Reshaping a nanobody against a DUF7668 domain-containing protein

The surface this nanobody covers is a mostly helical face of a DUF7668 domain-containing protein from Gammaproteobacteria, edged by loops and a little strand. All structures and effects on binding here are computed predictions, not measurements.

Target sequence: MKKPTIESSQEELIAFVRDWIDLCASGEAEYAFSFLDEPLDNSRSKWSLEDFEMVRFDHFGDNQLPVITSPLTVTGVLRNDIFEYDNGSGWGVEYDLPLNGVVSDFTLLFDFLKHGEDLRVILDDCHVM

Starting nanobody, 118 residues: QVQLQESGGGLVQAGGSLRLSCAASGTVDNINYMGWYRQAPGKERELVAGININGNTVYADSVKSRFTISRDNAKNTVYLQMNSLKPEDTAVYYCAALRRGDTIELYWGQGTQVTVSS

Structure prediction before any mutation:
């Protein structure tokens, strides 16, 4: 998996998020998190793997931590969307997170923010759609 | 801002018990999840137990049936009752909290040492 750049297509940004989730589902979550950058916003910190687990359990916990499922293996419609920020700072990708073998309404928001020739990759939010 | 203060750690003989407490202070409205994590020397930090706003709990397999998480919402305090302690439970234990303000806010305590001697 390759970190995107300012020359990456929108389709490549969406594919990065898909592949990032697949790493998490494949037991390589530490590697997936190594692609994430510190947010520019001082009001919040870069999410750790433990932070991500905490949010999943808070939202979906029913006496078990929900297991991330690879987007490549689920049937049904996985919603995803990409938008460009009006201020020209970069792109946001929303991507449904499959859990426990099925599509879920738990949606990840990734920011790809311009920084010279590179993009900063930020896991910005997780919410229910 | 939320501050988390752990207490109750210490040295205990194998087979003994300890009760950890973690009190949240500051902006404590909308604290939805609280949990305990631990990090042993040379290991990554791992979940021990968590409890969400609905009262549902999760436990690591290694502590199931020996540890019990509970919370007192009036005091914004989470507890970890640790029974039948083993030397492999030796670690720094961290409290964590998730608050749902305008955004999701994640907080970690400083940690408290638990040492289980054989």
């Amino acid at each position: 998996m390759k970190k995107p750049t300012i020359e990456s297509s929108q389709e490549e940004l969406i594919a990065f998020v898909r592949d990032w989730i697949d790493l998490c589902a494949s037991g390589e979550a530490e590697y997936a998190f190594s692609f994430l950058d510190e947010p520019l916003d001082n009001s919040r910190s870069k999410w750790s793997l433990e932070d991500f687990e905490m949010v999943r359990f808070d939202h979906f916990g029913d006496n078990q931590l929900p297991v991330i499922t690879s987007p490549l293996t689920v049937t049904g419609v996985l919603r995803n969307d990409i938008f460009e920020y009006d201020n020209g700072s970069g792109w946001g990708v929303e991507y449904d997170l499959p859990l426990n073998g099925v599509v879920s309404d738990f949606t990840l928001l990734f920011d790809f923010l311009k920084h010279g020739e590179d993009l900063r990759v930020i896991l910005d939010d997780c919410h229910v759609m | 801002q939320v501050q988390l203060q752990e207490s109750g750690g210490g040295l205990v003989q194998a087979g003994g018990s300890l009760r950890l407490s973690c009190a949240a202070s500051g902006t404590v409205d909308n604290i939805n999840y609280m949990g305990w994590y631990r990090q042993a020397p040379g290991k990554e930090r791992e979940l021990v137990a968590g409890i969400n706003i609905n009262g549902n709990t999760v436990y690591a397999d290694s502590v199931k049936s020996r540890f019990t998480i509970s919370r007192d919402n009036a005091k914004n305090t989470v507890y970890l009752q640790m029974n039948s302690l083993k030397p492999e439970d030796t670690a720094v234990y961290y409290c964590a909290a998730l608050r749902r303000g305008d955004t999701i806010e994640l907080y970690w305590g400083q940690g408290t040492q638990v040492t289980v001697s054989s």

Numbering runs sequentially along each chain, without an antibody scheme. Every replacement is in the binder, whose variable loops are CDR1, CDR2 and CDR3. Each mutant is built on and compared with the current lead, initially the starting nanobody, which the model cannot confidently place on the target.

Is tyrosine 33 to phenylalanine, in CDR1, bad news for binding? Tyr33 has no reliable contacts to begin with. No, the predicted news is neutral, and tyrosine stays. Phe33 rests against target Met54 and Phe57, but dropping the hydroxyl brings no evident benefit.

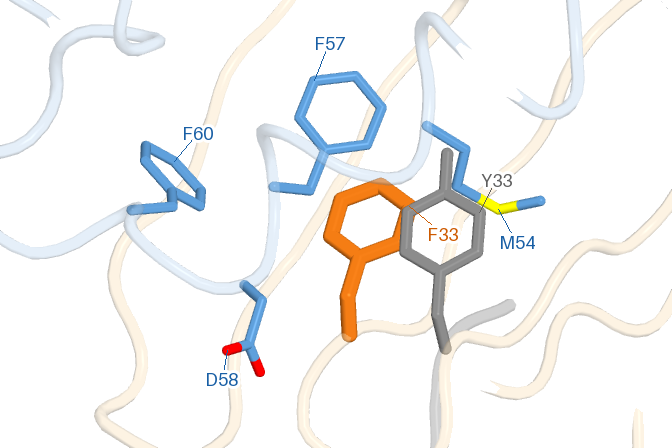
Tyrosine 33 to phenylalanine near target Met54, Phe57 and Asp58, with the old side chain gray, the new one orange and target residues blue. The close-ups each come from a single predicted structure, whose polar contacts are dashed; the text counts only contacts that most of the models share.

Does the leucine 106 to phenylalanine mutant lose affinity? This CDR3 leucine likewise has no dependable partners. No, it gains greatly in predicted affinity and becomes the current lead. Phe106 nestles against target Trp47, Asp51, Met54 and Val55, where a broad ring probably covers the largely greasy patch better than leucine can.

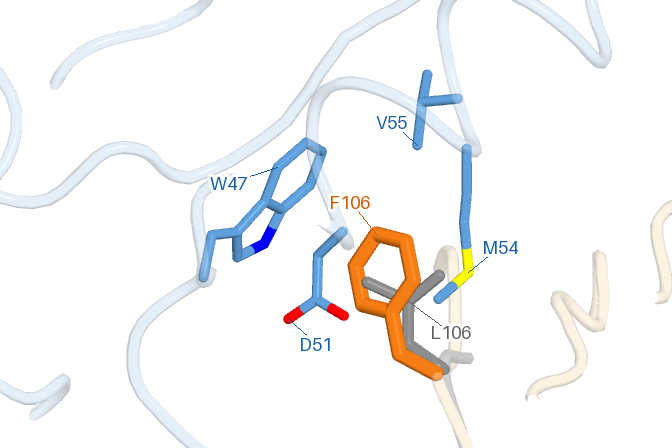
Leucine 106 to phenylalanine beside target Trp47, Asp51, Met54 and Val55.

Does the binder hold more tightly with asparagine 54 to aspartate and arginine 100 to tyrosine? Its Asn54, in CDR2, has no lasting contact, while Arg100, in CDR3, forms a salt bridge with target Asp58. Seemingly yes: predicted binding improves, and the current lead takes both replacements. Asp54 remains unengaged, while Tyr100 lies against target Asp58 and hydrogen-bonds to it and His59. Binder Asn56 and Thr57 lose hydrogen bonds, and Phe106 leaves target Met54. Neither replacement can be credited alone.

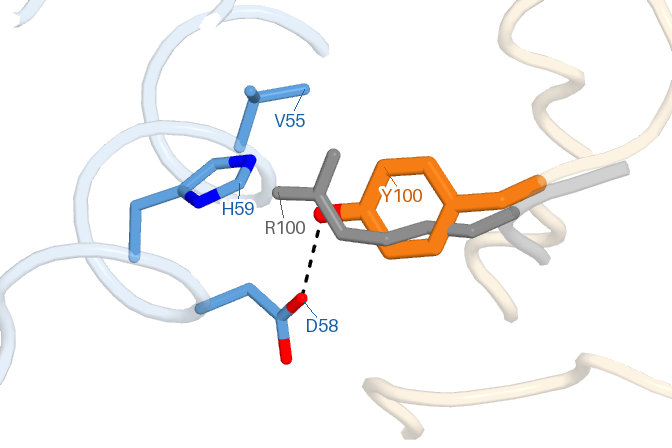
Arginine 100 to tyrosine near target Val55, Asp58 and His59.

Do tyrosine 33 to glutamate and leucine 98 to methionine make a weaker binder? Tyr33 now touches target Met54, Phe57 and Asp58, and CDR3's Leu98 touches Met54, Val55 and Asp58. Yes, far weaker in the prediction, with no reliable placement left. A negative charge between greasy residues and an aspartate is a plausible cause, though methionine may contribute.

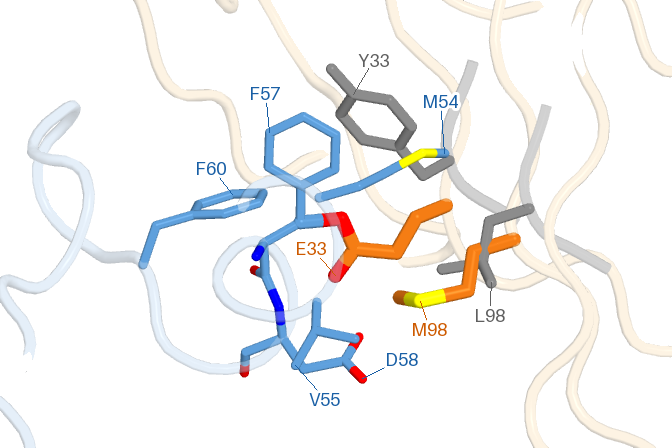
Tyrosine 33 to glutamate and leucine 98 to methionine near target Met54, Val55, Phe57 and Asp58.

Is it bad news to pair tyrosine 33 to phenylalanine with asparagine 52 to tyrosine? Tyr33 has the same partners, and CDR2's Asn52 only grazes target Phe57 and Asp58. Yes, predicted binding suffers badly, and the docking becomes uncertain. Phe33 was neutral earlier, so crowding by Tyr52 is the likelier cause, although that comparison used a different background.

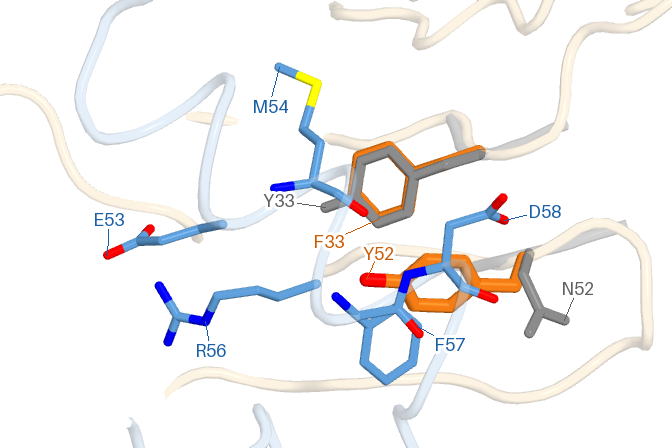
Asparagine 52 to tyrosine and tyrosine 33 to phenylalanine, overlaid on the earlier design's pose near target Met54, Phe57 and Asp58.

Does the threonine 103 to tryptophan mutant lose affinity? Thr103, in CDR3, has no regular target partner. No, predicted affinity is preserved, and the current lead stands. Trp103 reaches target Ser43 and Arg44, and backbone hydrogen bonds appear elsewhere, but binder Leu98 slips off target Met54. The gains and loss may cancel.

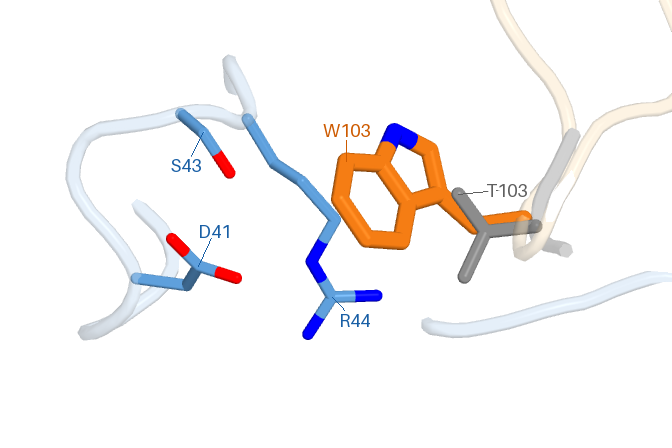
Threonine 103 to tryptophan near target Asp41, Ser43 and Arg44.

Does the asparagine 32 to isoleucine mutant hold more tightly? Asn32, in CDR1, just brushes target Asp58. Seemingly not; its modelled grip loosens. Ile32 presses on Asp58 while binder Tyr33 loses that contact, and gains elsewhere do not compensate. A greasy side chain may be a poor neighbour for this carboxylate.

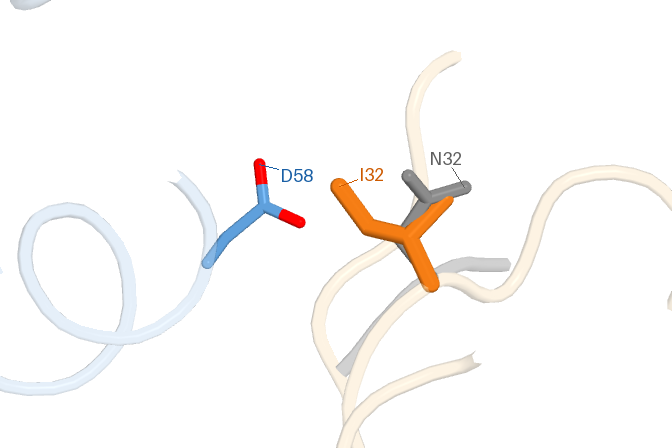
Asparagine 32 to isoleucine beside target Asp58.

Does valine 58 to isoleucine make a weaker binder? The binder's Val58, in CDR2, sits against target Phe57 and Gln64. No, computed binding is essentially unchanged, and valine stays. Ile58 also reaches target Leu65, and binder Ile104 meets target Cys126, but the smaller side chain apparently suffices.

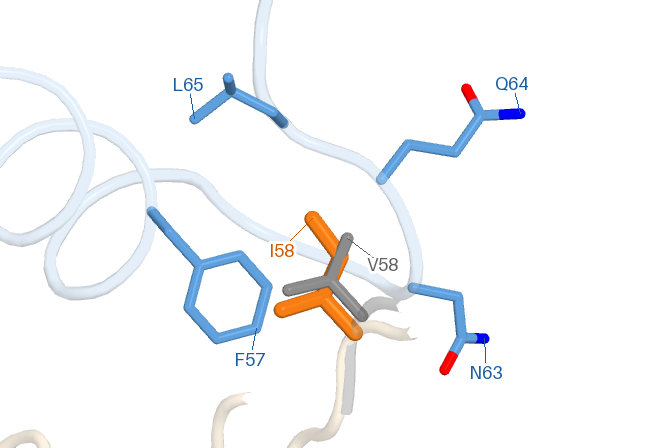
Valine 58 to isoleucine near target Phe57, Gln64 and Leu65.

Are threonine 57 to leucine and phenylalanine 106 to tyrosine bad news together? CDR2's Thr57 skims target Phe57 and Asn63, while Phe106 contacts Trp47, Asp51 and Val55. Yes, predicted binding suffers greatly. Leu57 makes a backbone hydrogen bond to target Asn63. Tyr106 hydrogen-bonds to the backbone of target Ser45 and keeps Trp47 and Asp51, but loses Val55. This mutant alone cannot separate the effects.

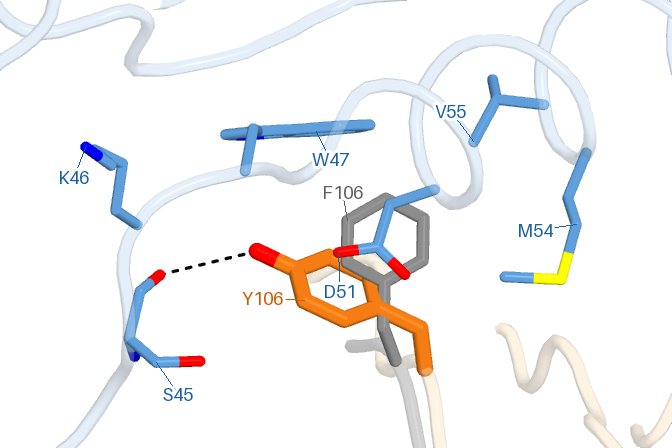
Phenylalanine 106 to tyrosine near target Ser45, Trp47, Asp51 and Val55.

Is affinity lost with glycine 50 to asparagine and isoleucine 104 to phenylalanine? CDR2's Gly50 lightly touches target Phe57, and CDR3's Ile104 leans on Trp47 and Val55. Yes, much predicted affinity is lost, along with any trustworthy pose. Both replacements add bulk, so either might overfill its space.

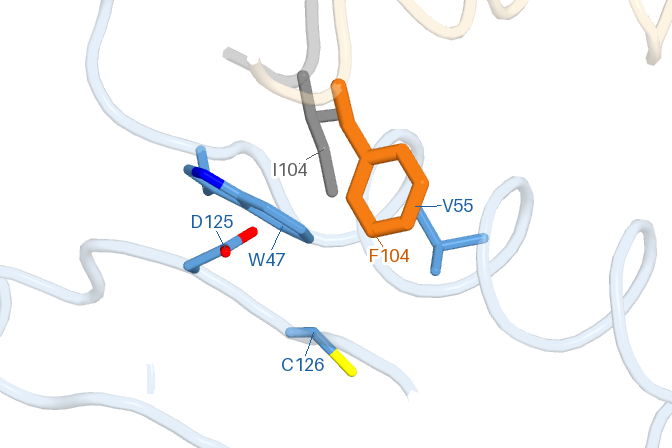
Isoleucine 104 to phenylalanine near target Trp47, Val55, Asp125 and Cys126.

Do tyrosine 33 to lysine and tyrosine 100 to proline tighten the hold? Tyr33 covers target Met54, Phe57 and Asp58, and Tyr100 hydrogen-bonds to Asp58 and His59. Seemingly not; the predicted grip loosens sharply, leaving no settled position. Lysine puts charge where a ring lay, and proline could distort CDR3, so either may be responsible.

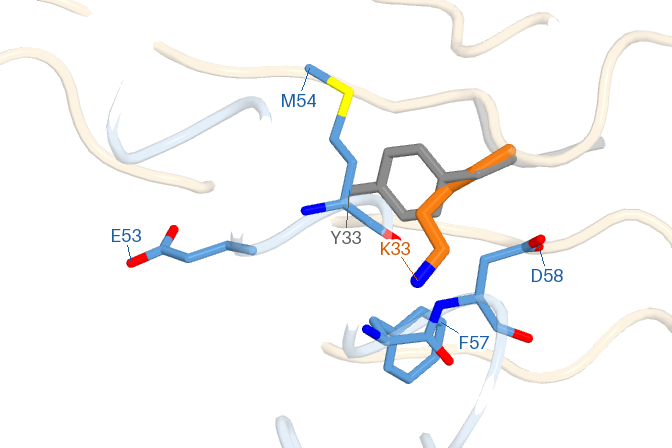
Tyrosine 33 to lysine, overlaid on the earlier design's pose near target Met54, Phe57 and Asp58.

Does tyrosine 100 to valine make a weaker binder? Tyr100 rests on target Asp58, besides its hydrogen bonds there and to His59. No, modelled binding holds about level, and tyrosine is retained. Val100 hardly reaches Asp58, but binder Asn32 now hydrogen-bonds to that residue, and Asn56 to the backbone of target Gly61. Tyrosine's bonds thus seem replaceable.

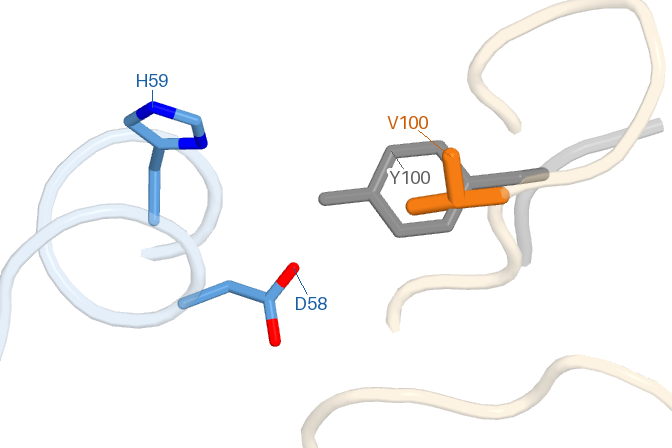
Tyrosine 100 to valine near target Asp58 and His59.

Is threonine 57 to leucine bad news by itself? Thr57 makes only glancing contact with target Phe57 and Asn63. No, good news: predicted binding rises, and this becomes the current lead. Leu57 again hydrogen-bonds through its backbone to target Asn63. Threonine does so in some designs too, so contacts do not fully explain the gain. The result does implicate Tyr106 in the earlier pair's decline, perhaps because its hydroxyl pulls the ring off target Val55.

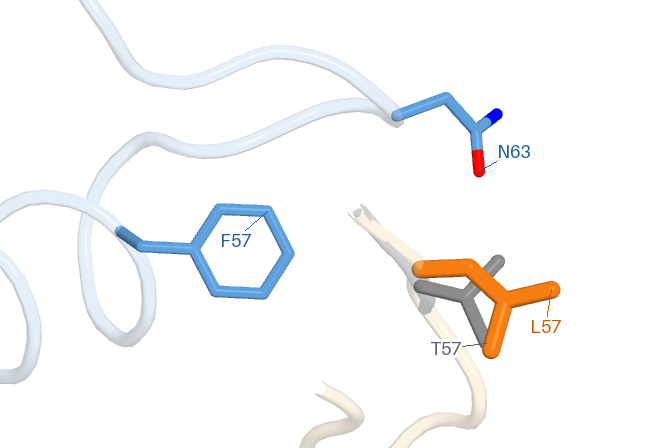
Threonine 57 to leucine beside target Phe57 and Asn63.

Does the tyrosine 33 to arginine mutant lose affinity? In the current lead, Tyr33 lies on target Met54 and Phe57. Yes, predicted affinity drops steeply, and no convincing pose remains. Although target Asp58 is nearby, this spot seems to need a ring more than an opposite charge.

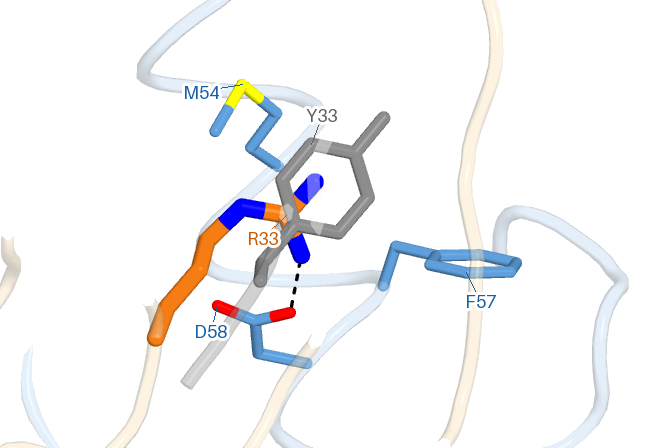
Tyrosine 33 to arginine near target Met54, Phe57 and Asp58.

Does the asparagine 32 to glutamate mutant hold more tightly? Asn32 is still at the fringe of target Asp58. Seemingly not; its computed grip stays similar, and asparagine remains. Glu32 brings like charges close together, yet appears tolerated, perhaps because a flexible polar side chain can stay hydrated where isoleucine cannot.

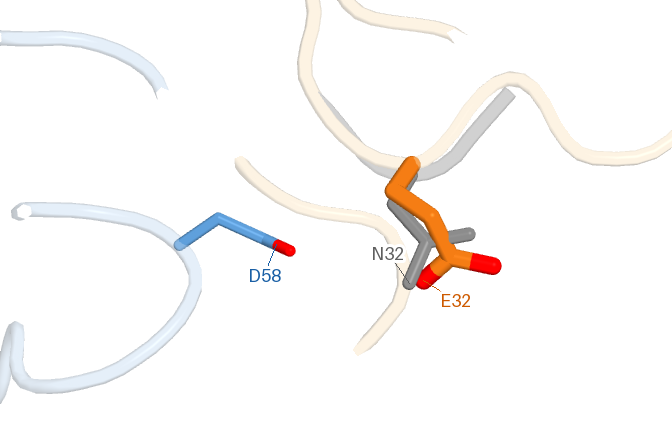
Asparagine 32 to glutamate beside target Asp58.

Do tyrosine 33 to leucine and phenylalanine 106 to valine make a weaker binder? Tyr33 meets target Met54 and Phe57, and Phe106 meets Trp47, Asp51 and Val55. Yes, much weaker by prediction, with no dependable docking. Both replacements remain hydrophobic, suggesting that size or ring shape matters at one or both sites.

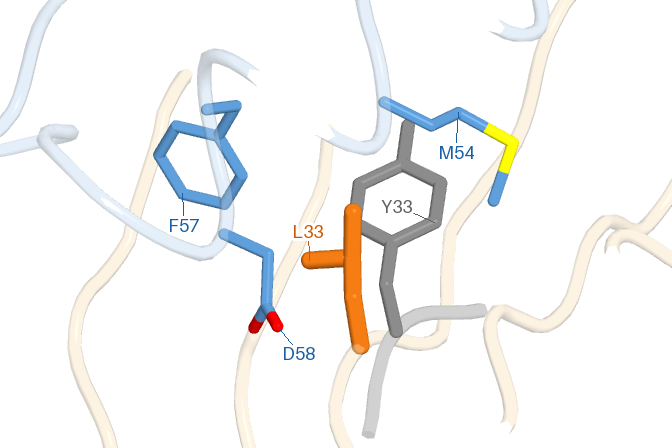
Tyrosine 33 to leucine near target Met54, Phe57 and Asp58.

Is leucine 57 to proline bad news? Leu57's backbone hydrogen-bonds to target Asn63. Yes, predicted binding suffers. Pro57 merely grazes target Phe57 and Asn63, although binder Tyr33 gains a backbone hydrogen bond to target Asp58. Proline lacks an amide hydrogen and constrains the chain, either of which could cost the Asn63 bond.

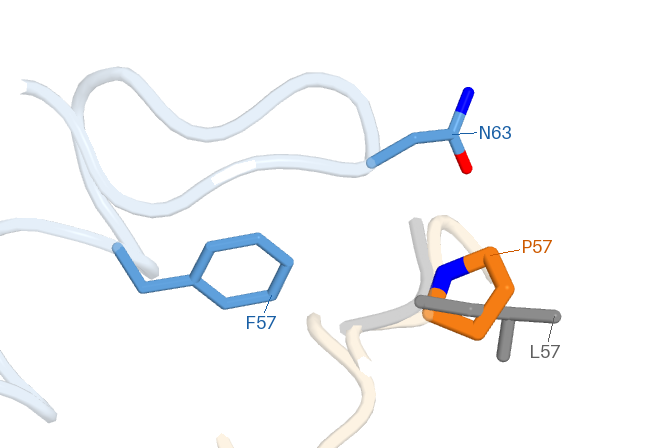
Leucine 57 to proline beside target Phe57 and Asn63.

Is affinity lost with leucine 57 to lysine and glutamate 105 to threonine? Leu57 has its bond to target Asn63, while CDR3's Glu105 has no consistent partner. Yes, predicted affinity falls. Lys57 keeps the backbone bond, Thr105 stays unengaged, and binder Tyr33 and Asn56 gain hydrogen bonds. The contacts do not explain the loss, and neither replacement is isolated.

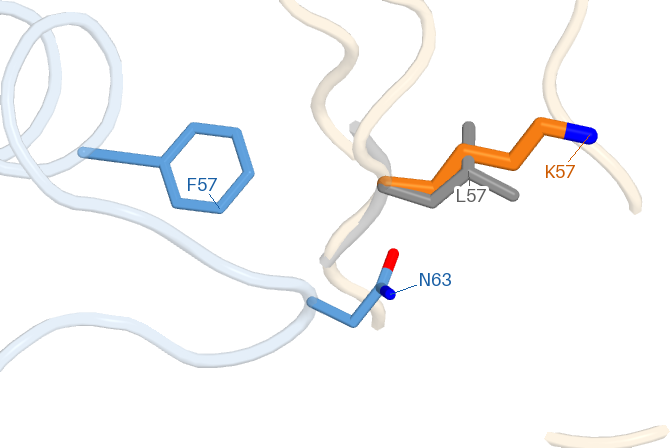
Leucine 57 to lysine beside target Phe57 and Asn63.

The best design overall carries leucine 106 to phenylalanine, asparagine 54 to aspartate, arginine 100 to tyrosine and threonine 57 to leucine. Its predicted binding is far better than the start's, with moderate confidence in the interface.

Final sequence: QVQLQESGGGLVQAGGSLRLSCAASGTVDNINYMGWYRQAPGKERELVAGINIDGNLVYADSVKSRFTISRDNAKNTVYLQMNSLKPEDTAVYYCAALRYGDTIEFYWGQGTQVTVSS

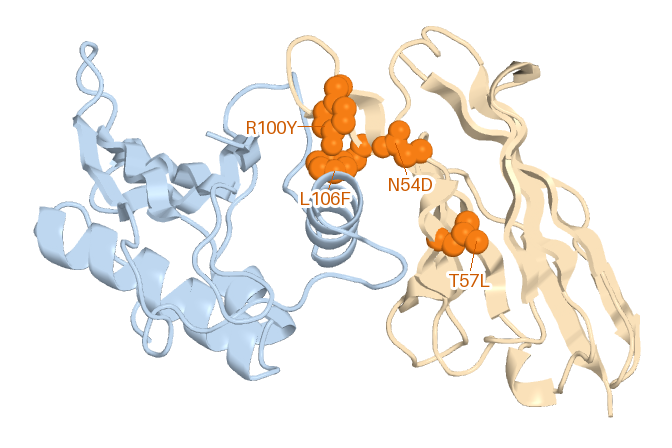
The whole final complex, with the target pale blue, the binder pale orange and side chains that differ from the start as orange spheres.

What does this target want? The predictions favor hydrophobic cover for its Trp47, Met54, Val55 and Phe57, above all from phenylalanine at binder position 106 and an aromatic ring at 33, supported by aliphatic Val58, Ala96, Leu98 and Ile104. The binder's framework helps: Tyr37 and Trp108 lie on target Glu50 and Met54, Arg45 forms a salt bridge with Glu50, and Trp108 hydrogen-bonds to Asp51. Leucine is preferred at binder position 57, whose backbone engages target Asn63, while 100 accepts tyrosine or valine.

The predictions discourage charge at binder position 33, tyrosine or leucine at 106, proline at 57 and isoleucine at 32. Extra bulk at 50, 52 or 104 is suspect, though seen only in paired replacements. Added contacts alone do not reliably improve predicted binding.